The target is a STAS domain-containing protein from Hyphomicrobiales.

Target sequence: MTTLSDPSQRILELAAALDFRAAAPLTESLLAMRGTALTIDASRVERIGGQCLQVLLSAQQTWSADETALSFTNLTPGFVEGLRLLGFSEADFTREEMPE

Starting binder: MKLTKKEILKLLKEDPELMKEFADVLEKMSPEVISAYMFGDGGGNPAPVEFVKGLVDVDNKLFKKIKKKGIDVDKLDFFDEFLALVVAIAEAN

Predicted starting complex, target first:
Amino acid sequence: MTTLSDPSQRILELAAALDFRAAAPLTESLLAMRGTALTIDASRVERIGGQCLQVLLSAQQTWSADETALSFTNLTPGFVEGLRLLGFSEADFTREEMPE
Amino acid sequence: MKLTKKEILKLLKEDPELMKEFADVLEKMSPEVISAYMFGDGGGNPAPVEFVKGLVDVDNKLFKKIKKKGIDVDKLDFFDEFLALVVAIAEAN
Repeated sequence: MTTLSDPSQRILELAAALDFRAAAPLTESLLAMRGTALTIDASRVERIGGQCLQVLLSAQQTWSADETALSFTNLTPGFVEGLRLLGFSEADFTREEMPE
Repeated sequence: MKLTKKEILKLLKEDPELMKEFADVLEKMSPEVISAYMFGDGGGNPAPVEFVKGLVDVDNKLFKKIKKKGIDVDKLDFFDEFLALVVAIAEAN
């Protein structure tokens, strides 16, 4: 686990099931790491719901406004398929800079 | 600052076009849609794409209008309360 005393980079490991009940804990975890460069590790993700998707999209906007790096790594086929079923693509998810 | 569900709804009502968009999305709420959205994978299927995109669009548009009014609201805090409003409406029906 990366400690809070390491301001250069943090890693947040996402839960396997990113359903409605996971949205609040995910938001709290993101807020606790705000202000630091963050890598979100999606390697365990098996499914993602619209609520958690919106939390992650909102985090991208928040970190961007803070001029702080936020990146995603280890996107699983299940994560990507979940995005597509919810009407999003990998590109729409990773950066708010894309379409207008 | 953090807006309450009532304040968010009031801001929606002040923008008739956005309020109509929100209402149109909510008209698609059946027990099956609510279950899929609230649990993400409640019946083995994700929430309908048009429902999720509709909510995301309304959330983003409302947030942009709030920022233009000079109201200092954090995006994550706003999203959390907006979602709580959707859930509260769903539970009332």

Every structure and binding effect described here is computed, not measured.

## Variant 1: Y37M

Y37M replaces an aromatic side chain in the binder's third helix with a flexible one. The starting design, our current lead, cannot be placed reliably on the target, so Tyr37 has no assignable partners. Binding-wise, the variant is predicted to be impaired. Its placement is also uncertain, leaving no contacts to explain the loss.

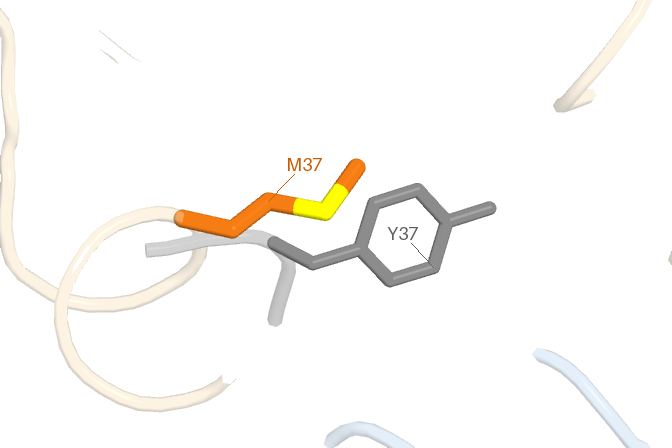
Y37M, with the old side chain in gray and the new in orange; target residues, otherwise blue, are too distant to be drawn. These views use one predicted model apiece and draw its polar contacts as dashes; the text follows the consensus of the predictions, so the two can differ.

## Variant 2: V56F

V56F puts a large ring in the binder's fourth helix, where the partners of Val56 are unknown. The mutation weakens predicted binding. No dependable complex emerges, so we cannot tell whether the bulk troubles the interface or the fold.

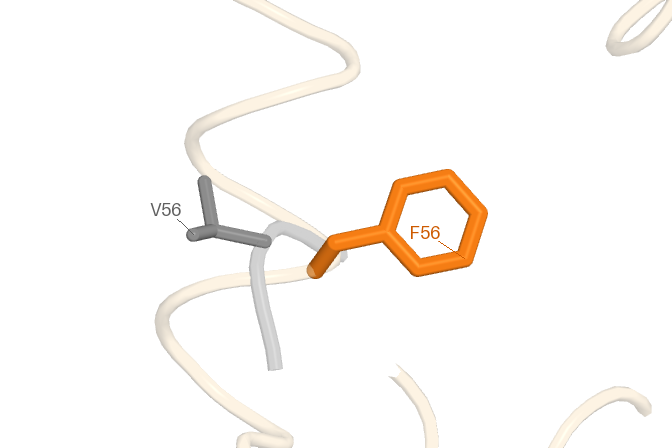
V56F, with the old binder overlaid on the new pose and no target residue within range.

## Variant 3: F39Q

F39Q trades the binder's Phe39, in helix 3 and without defined contacts, for a polar amide. After F39Q, the binder is predicted to bind more loosely. Losing hydrophobic surface could matter, but the docking is too uncertain to say.

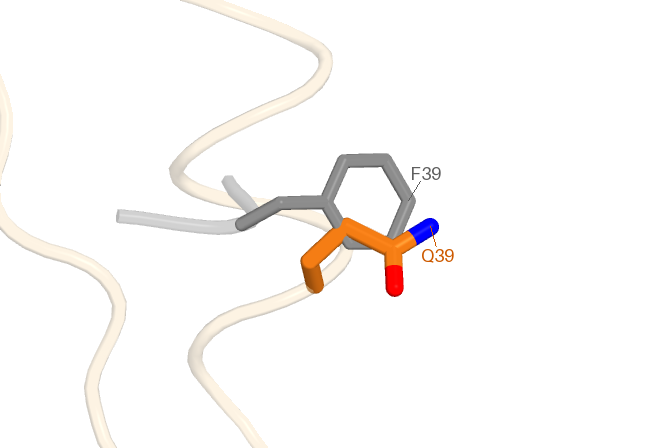
F39Q in overlay, with no target residue near enough to draw.

## Variant 4: M38L

M38L keeps binder position 38, in helix 3, hydrophobic but introduces a branch. What Met38 touches is unresolved. In the prediction, this variant's binding is impaired. It too lacks a trustworthy pose, and the cause stays open.

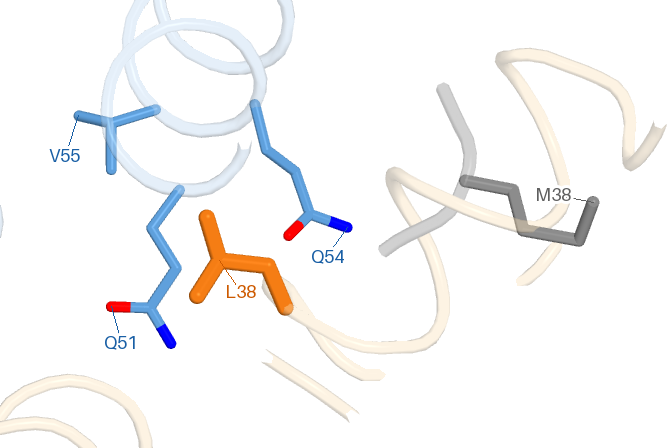
M38L in overlay, with target Gln51, Gln54 and Val55.

## Variant 5: F79T

F79T exchanges Phe79 in the binder's fifth helix, also without assigned partners, for a small polar residue. This weakens modelled binding. The ring may supply useful packing, though neither model establishes where.

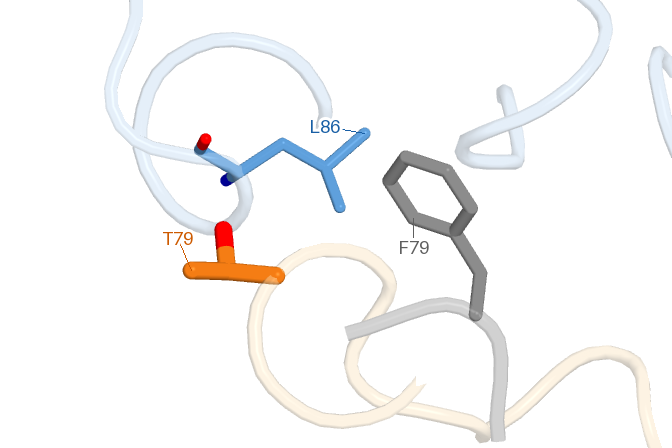
F79T in overlay, with target Leu86.

## Variant 6: G40Y

G40Y adds a bulky side chain at Gly40, a binder loop residue whose target neighbors are uncertain. After G40Y, the binder is expected to hold more loosely. The pose remains doubtful; possibly the loop needs backbone angles that glycine adopts most easily.

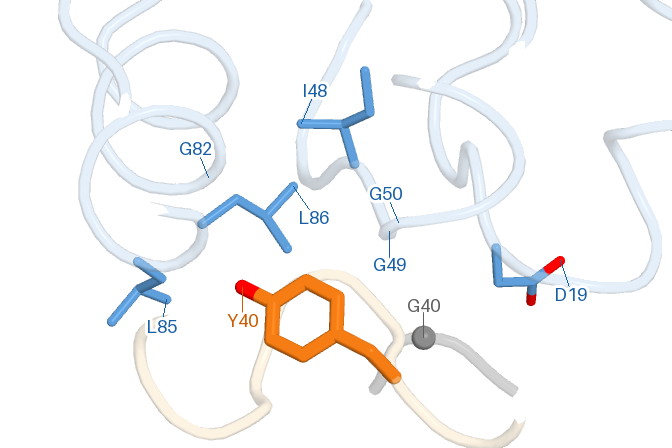
G40Y, with target residues including Asp19, Ile48, Gly49 and Leu85.

## Variant 7: Y37V

Y37V puts a short, branched residue in place of the binder's Tyr37, whose contacts remain undefined. The variant's computed binding is impaired. There is still no reliable interface, but with methionine and valine both falling short, the tyrosine ring or hydroxyl probably contributes something.

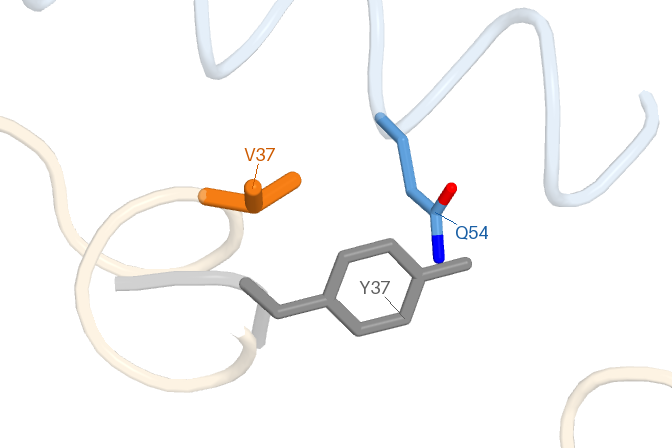
Y37V in overlay, with target Gln54.

## Variant 8: L76A

L76A trims Leu76 in binder helix 5, another residue without established partners, to a methyl group. The mutation is predicted to weaken binding. Lost hydrophobic packing is plausible, although the ambiguous docking cannot confirm it.

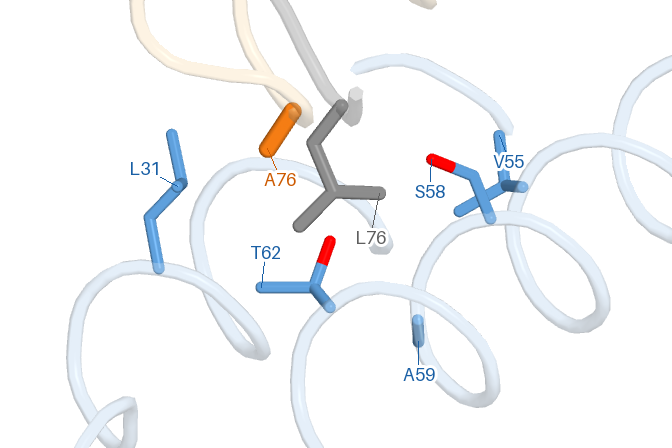
L76A, with target Leu31, Val55, Ser58, Ala59 and Thr62.

## Variant 9: V49M

V49M lengthens the side chain at Val49 in binder helix 4, where contacts are likewise unassigned. After V49M, the binder is predicted to bind less tightly. No credible pose shows why, and the starting design remains the current lead.

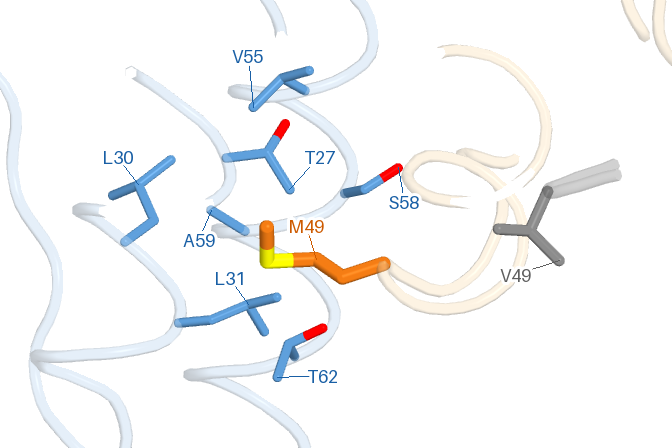
V49M in overlay, with target residues including Thr27, Leu30, Leu31 and Val55.

## Variant 10: L83G

L83G removes the side chain of Leu83 in binder helix 5, whose partners cannot be assigned. Binding-wise, the variant is predicted to be greatly improved, and it becomes the current lead.

The binder now takes a well-defined position, with its Gly83 just grazing target Gln51 and Gln54. Glycine usually costs helix stability and offers almost nothing to pack against, so the gain probably comes from removing an obstruction. Leucine may have kept helix 5 from settling against these glutamines.

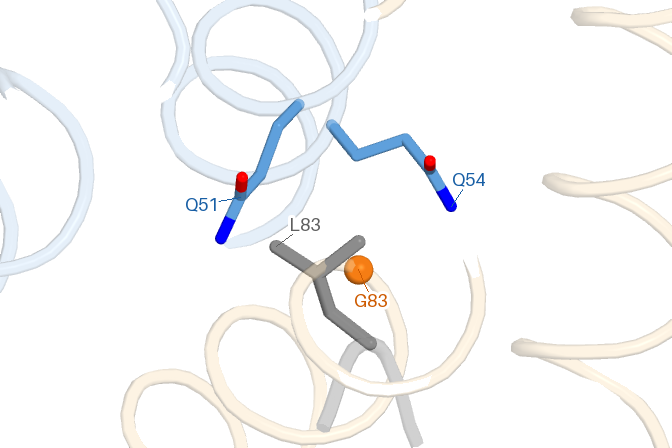
L83G, with target Gln51 and Gln54.

## Variant 11: M38F

M38F, made on the L83G lead, introduces a ring at binder Met38, which rests against target Phe20 and shares a main-chain hydrogen bond with it. The mutation sharply weakens predicted binding.

Phe38 keeps both interactions, and the losses appear elsewhere. Binder Lys53 gives up its hydrogen bond to the target's Gly87 backbone and its packing against Phe88, while binder Val56 leaves target Leu57. Accommodating the ring may shift the binder enough to loosen helix 4.

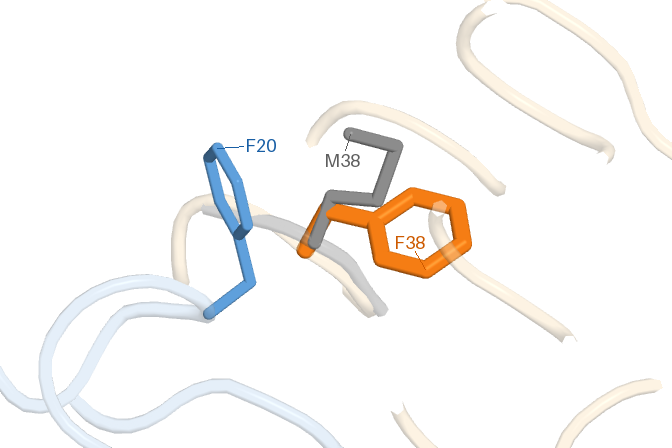
M38F, with target Phe20.

## Variant 12: G83S

G83S adds a small polar side chain where binder Gly83 lightly brushes target Gln51 and Gln54. After G83S, the binder is expected to bind more loosely.

Ser83 lies against target Gln51 and hydrogen-bonds to it. Binder Tyr37 gains a main-chain bond to the same glutamine, and binder Phe79 reaches target Val55. However, target Gln54 loses its packing with binder Tyr37 and its hydrogen bond from binder Asp59, and binder Val56 parts from target Leu57. Taken with leucine, this suggests that even a small side chain here disturbs the fit.

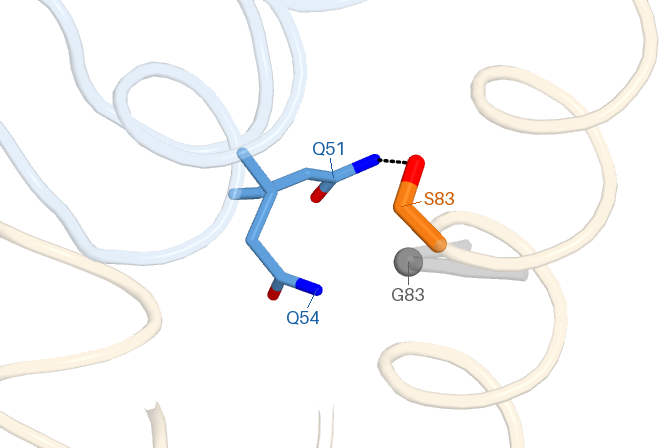
G83S, with target Gln51 and Gln54.

## Variant 13: A84K

A84K places a long, positive side chain in binder helix 5, where Ala84 only skims target Gln51. The variant's modelled binding is impaired.

Lys84 makes just marginal contact with target Ala24 and Gln51. Binder Asp41 gains a salt bridge to target Arg47, and binder Tyr37 a main-chain bond to target Gln51. Against that, binder Asp80 loses its backbone and side-chain hydrogen bonds to that glutamine, and binder Asn60 its bond to target Gln61. Perhaps the lysine, one turn from Asp80, draws the aspartate away from the target.

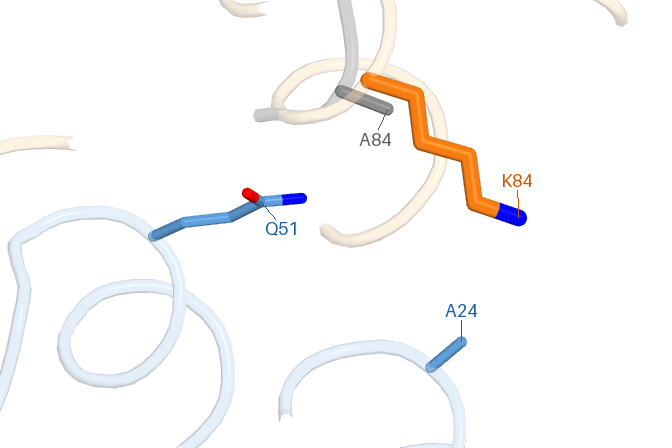
A84K, with target Ala24 and Gln51.

## Variant 14: L55S

L55S substitutes a small polar residue for Leu55 in binder helix 4, which scarcely reaches target Gln54. The mutation greatly weakens computed binding, and the complex is no longer well defined. So slight a contact hardly explains this; the leucine more likely supports the binder's own core.

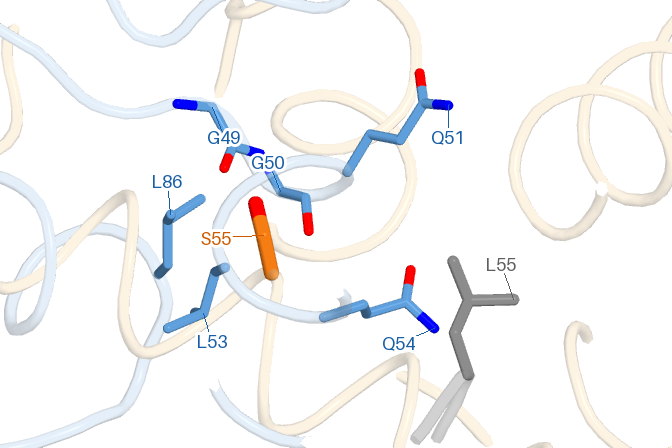
L55S laid onto the earlier pose, with target residues including Gly50, Gln51 and Gln54.

## Variant 15: V49I

V49I adds one carbon to binder Val49, which sits against Gly87 in a target loop. After V49I, the binder is predicted to bind far more loosely. Its placement becomes unreliable, so no new contacts can be read. Methionine also fared worse here in the starting design, suggesting little room for anything larger than valine.

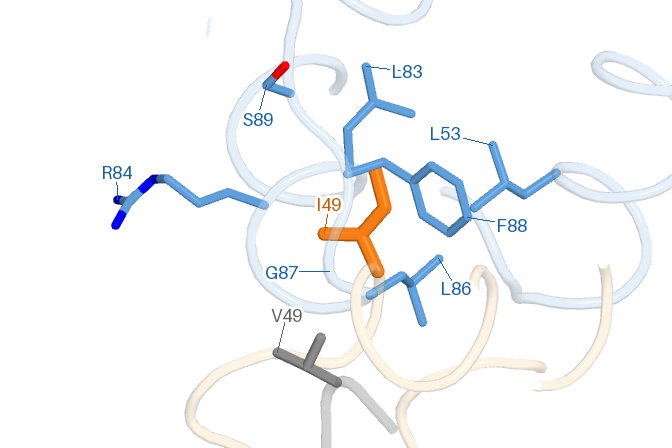
V49I laid onto the earlier pose, with target residues including Leu86, Gly87 and Phe88.

## Variant 16: F82Y

F82Y adds a hydroxyl to Phe82 in binder helix 5, which has only glancing contact with target Gln54. Predicted binding is essentially unchanged, and L83G stays the current lead.

Tyr82 leans more fully on that glutamine, and binder Asp80 meets target Val55. Meanwhile, binder Val56 loses target Leu57, and binder Asn60 its hydrogen bond to target Gln61. The gains and losses seem to cancel.

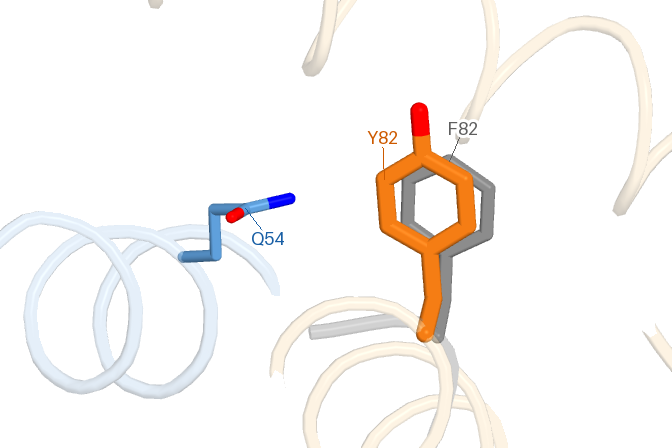
F82Y, with target Gln54.

## Variant 17: M38V

M38V shortens binder Met38, which engages target Phe20 through packing and a main-chain hydrogen bond. The mutation improves predicted binding, making L83G/M38V the current lead.

Val38 preserves both interactions, and binder Asp80 gains packing against target Val55. Binder Lys53 and Val56 lose packing with target Gly87 and Leu57, respectively, and binder Asn60 its bond to target Gln61. These shifts resemble those of the neutral F82Y, so contacts alone do not explain the gain. Since leucine and phenylalanine both did worse than methionine, albeit in different backgrounds, a compact beta-branched residue may sit best beside target Phe20.

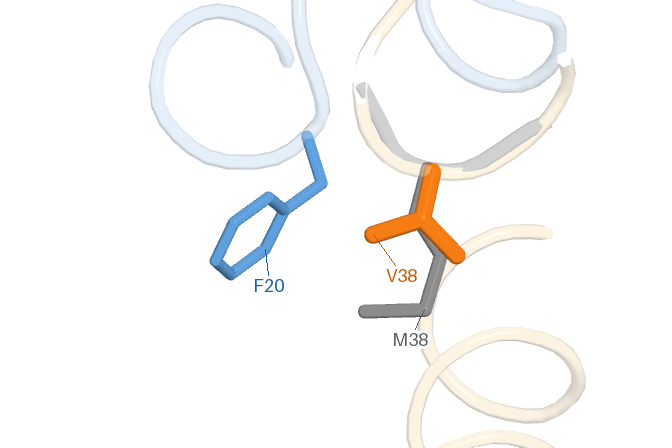
M38V, with target Phe20.

## Variant 18: L76R

L76R introduces a charge at binder Leu76, which nestles among target Leu30, Leu31, Ser58 and Ala59 and hydrogen-bonds through its backbone to that serine. After L76R, the binder is expected to bind much more loosely, and the mutation is dropped.

Arg76 instead lies against target Thr27 and Glu28, forming a salt bridge with the latter, while binder Asp74 loses its salt bridge to target Arg34. The new ion pair apparently cannot repay leaving a largely hydrophobic patch. Alanine's earlier result also fits a need for nonpolar bulk here.

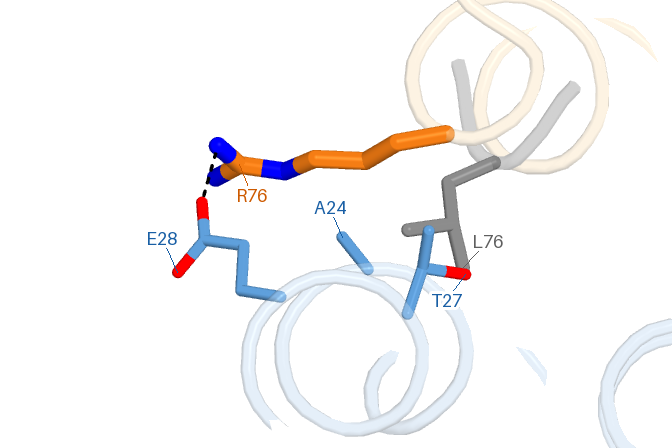
L76R in overlay, with target Ala24, Thr27 and Glu28.

## The best design and what the target favors

The best design overall is L83G/M38V, with far better predicted binding than the start and a confidently modelled interface.

Final sequence: MKLTKKEILKLLKEDPELMKEFADVLEKMSPEVISAYVFGDGGGNPAPVEFVKGLVDVDNKLFKKIKKKGIDVDKLDFFDEFGALVVAIAEAN

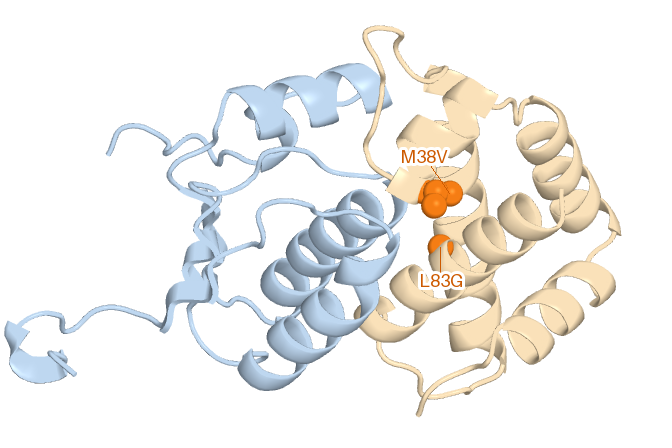
The final complex, with the target pale blue, the binder pale orange and the L83G/M38V changes as orange spheres.

The predictions favor a binder that covers target Phe20 with hydrophobic side chains, here Val38, Phe39 and Val87, with a compact residue at 38. Binder Tyr37 supplies a ring against target Gly50, Gln51 and Gln54, plus a hydrogen bond to the last. Main-chain bonds tie binder Tyr37, Val38 and Ala47 to target Gly50, Phe20 and Leu85, respectively.

Along helix 5, the models favor leucine at binder position 76 for the patch around target Leu30 and Leu31, and an aromatic at 79 over target Gln54 and Ser58. Polar partners surround these: binder Asp80 for target Gln51, Asp59 for target Gln54, Lys75 for target Gln61 and Asp74 for target Arg34. From helix 4, binder Val52 and Lys53 cover the target's Leu86 to Phe88 stretch.

Above all, the predictions favor clearance at binder position 83, where glycine outperforms both serine and leucine. They disfavor extra bulk at binder positions 38, 40, 49 and 56, positive side chains at 76 and 84, and a small polar replacement for Leu55. An added hydrogen bond or salt bridge is not expected to help when it disrupts the surrounding fit.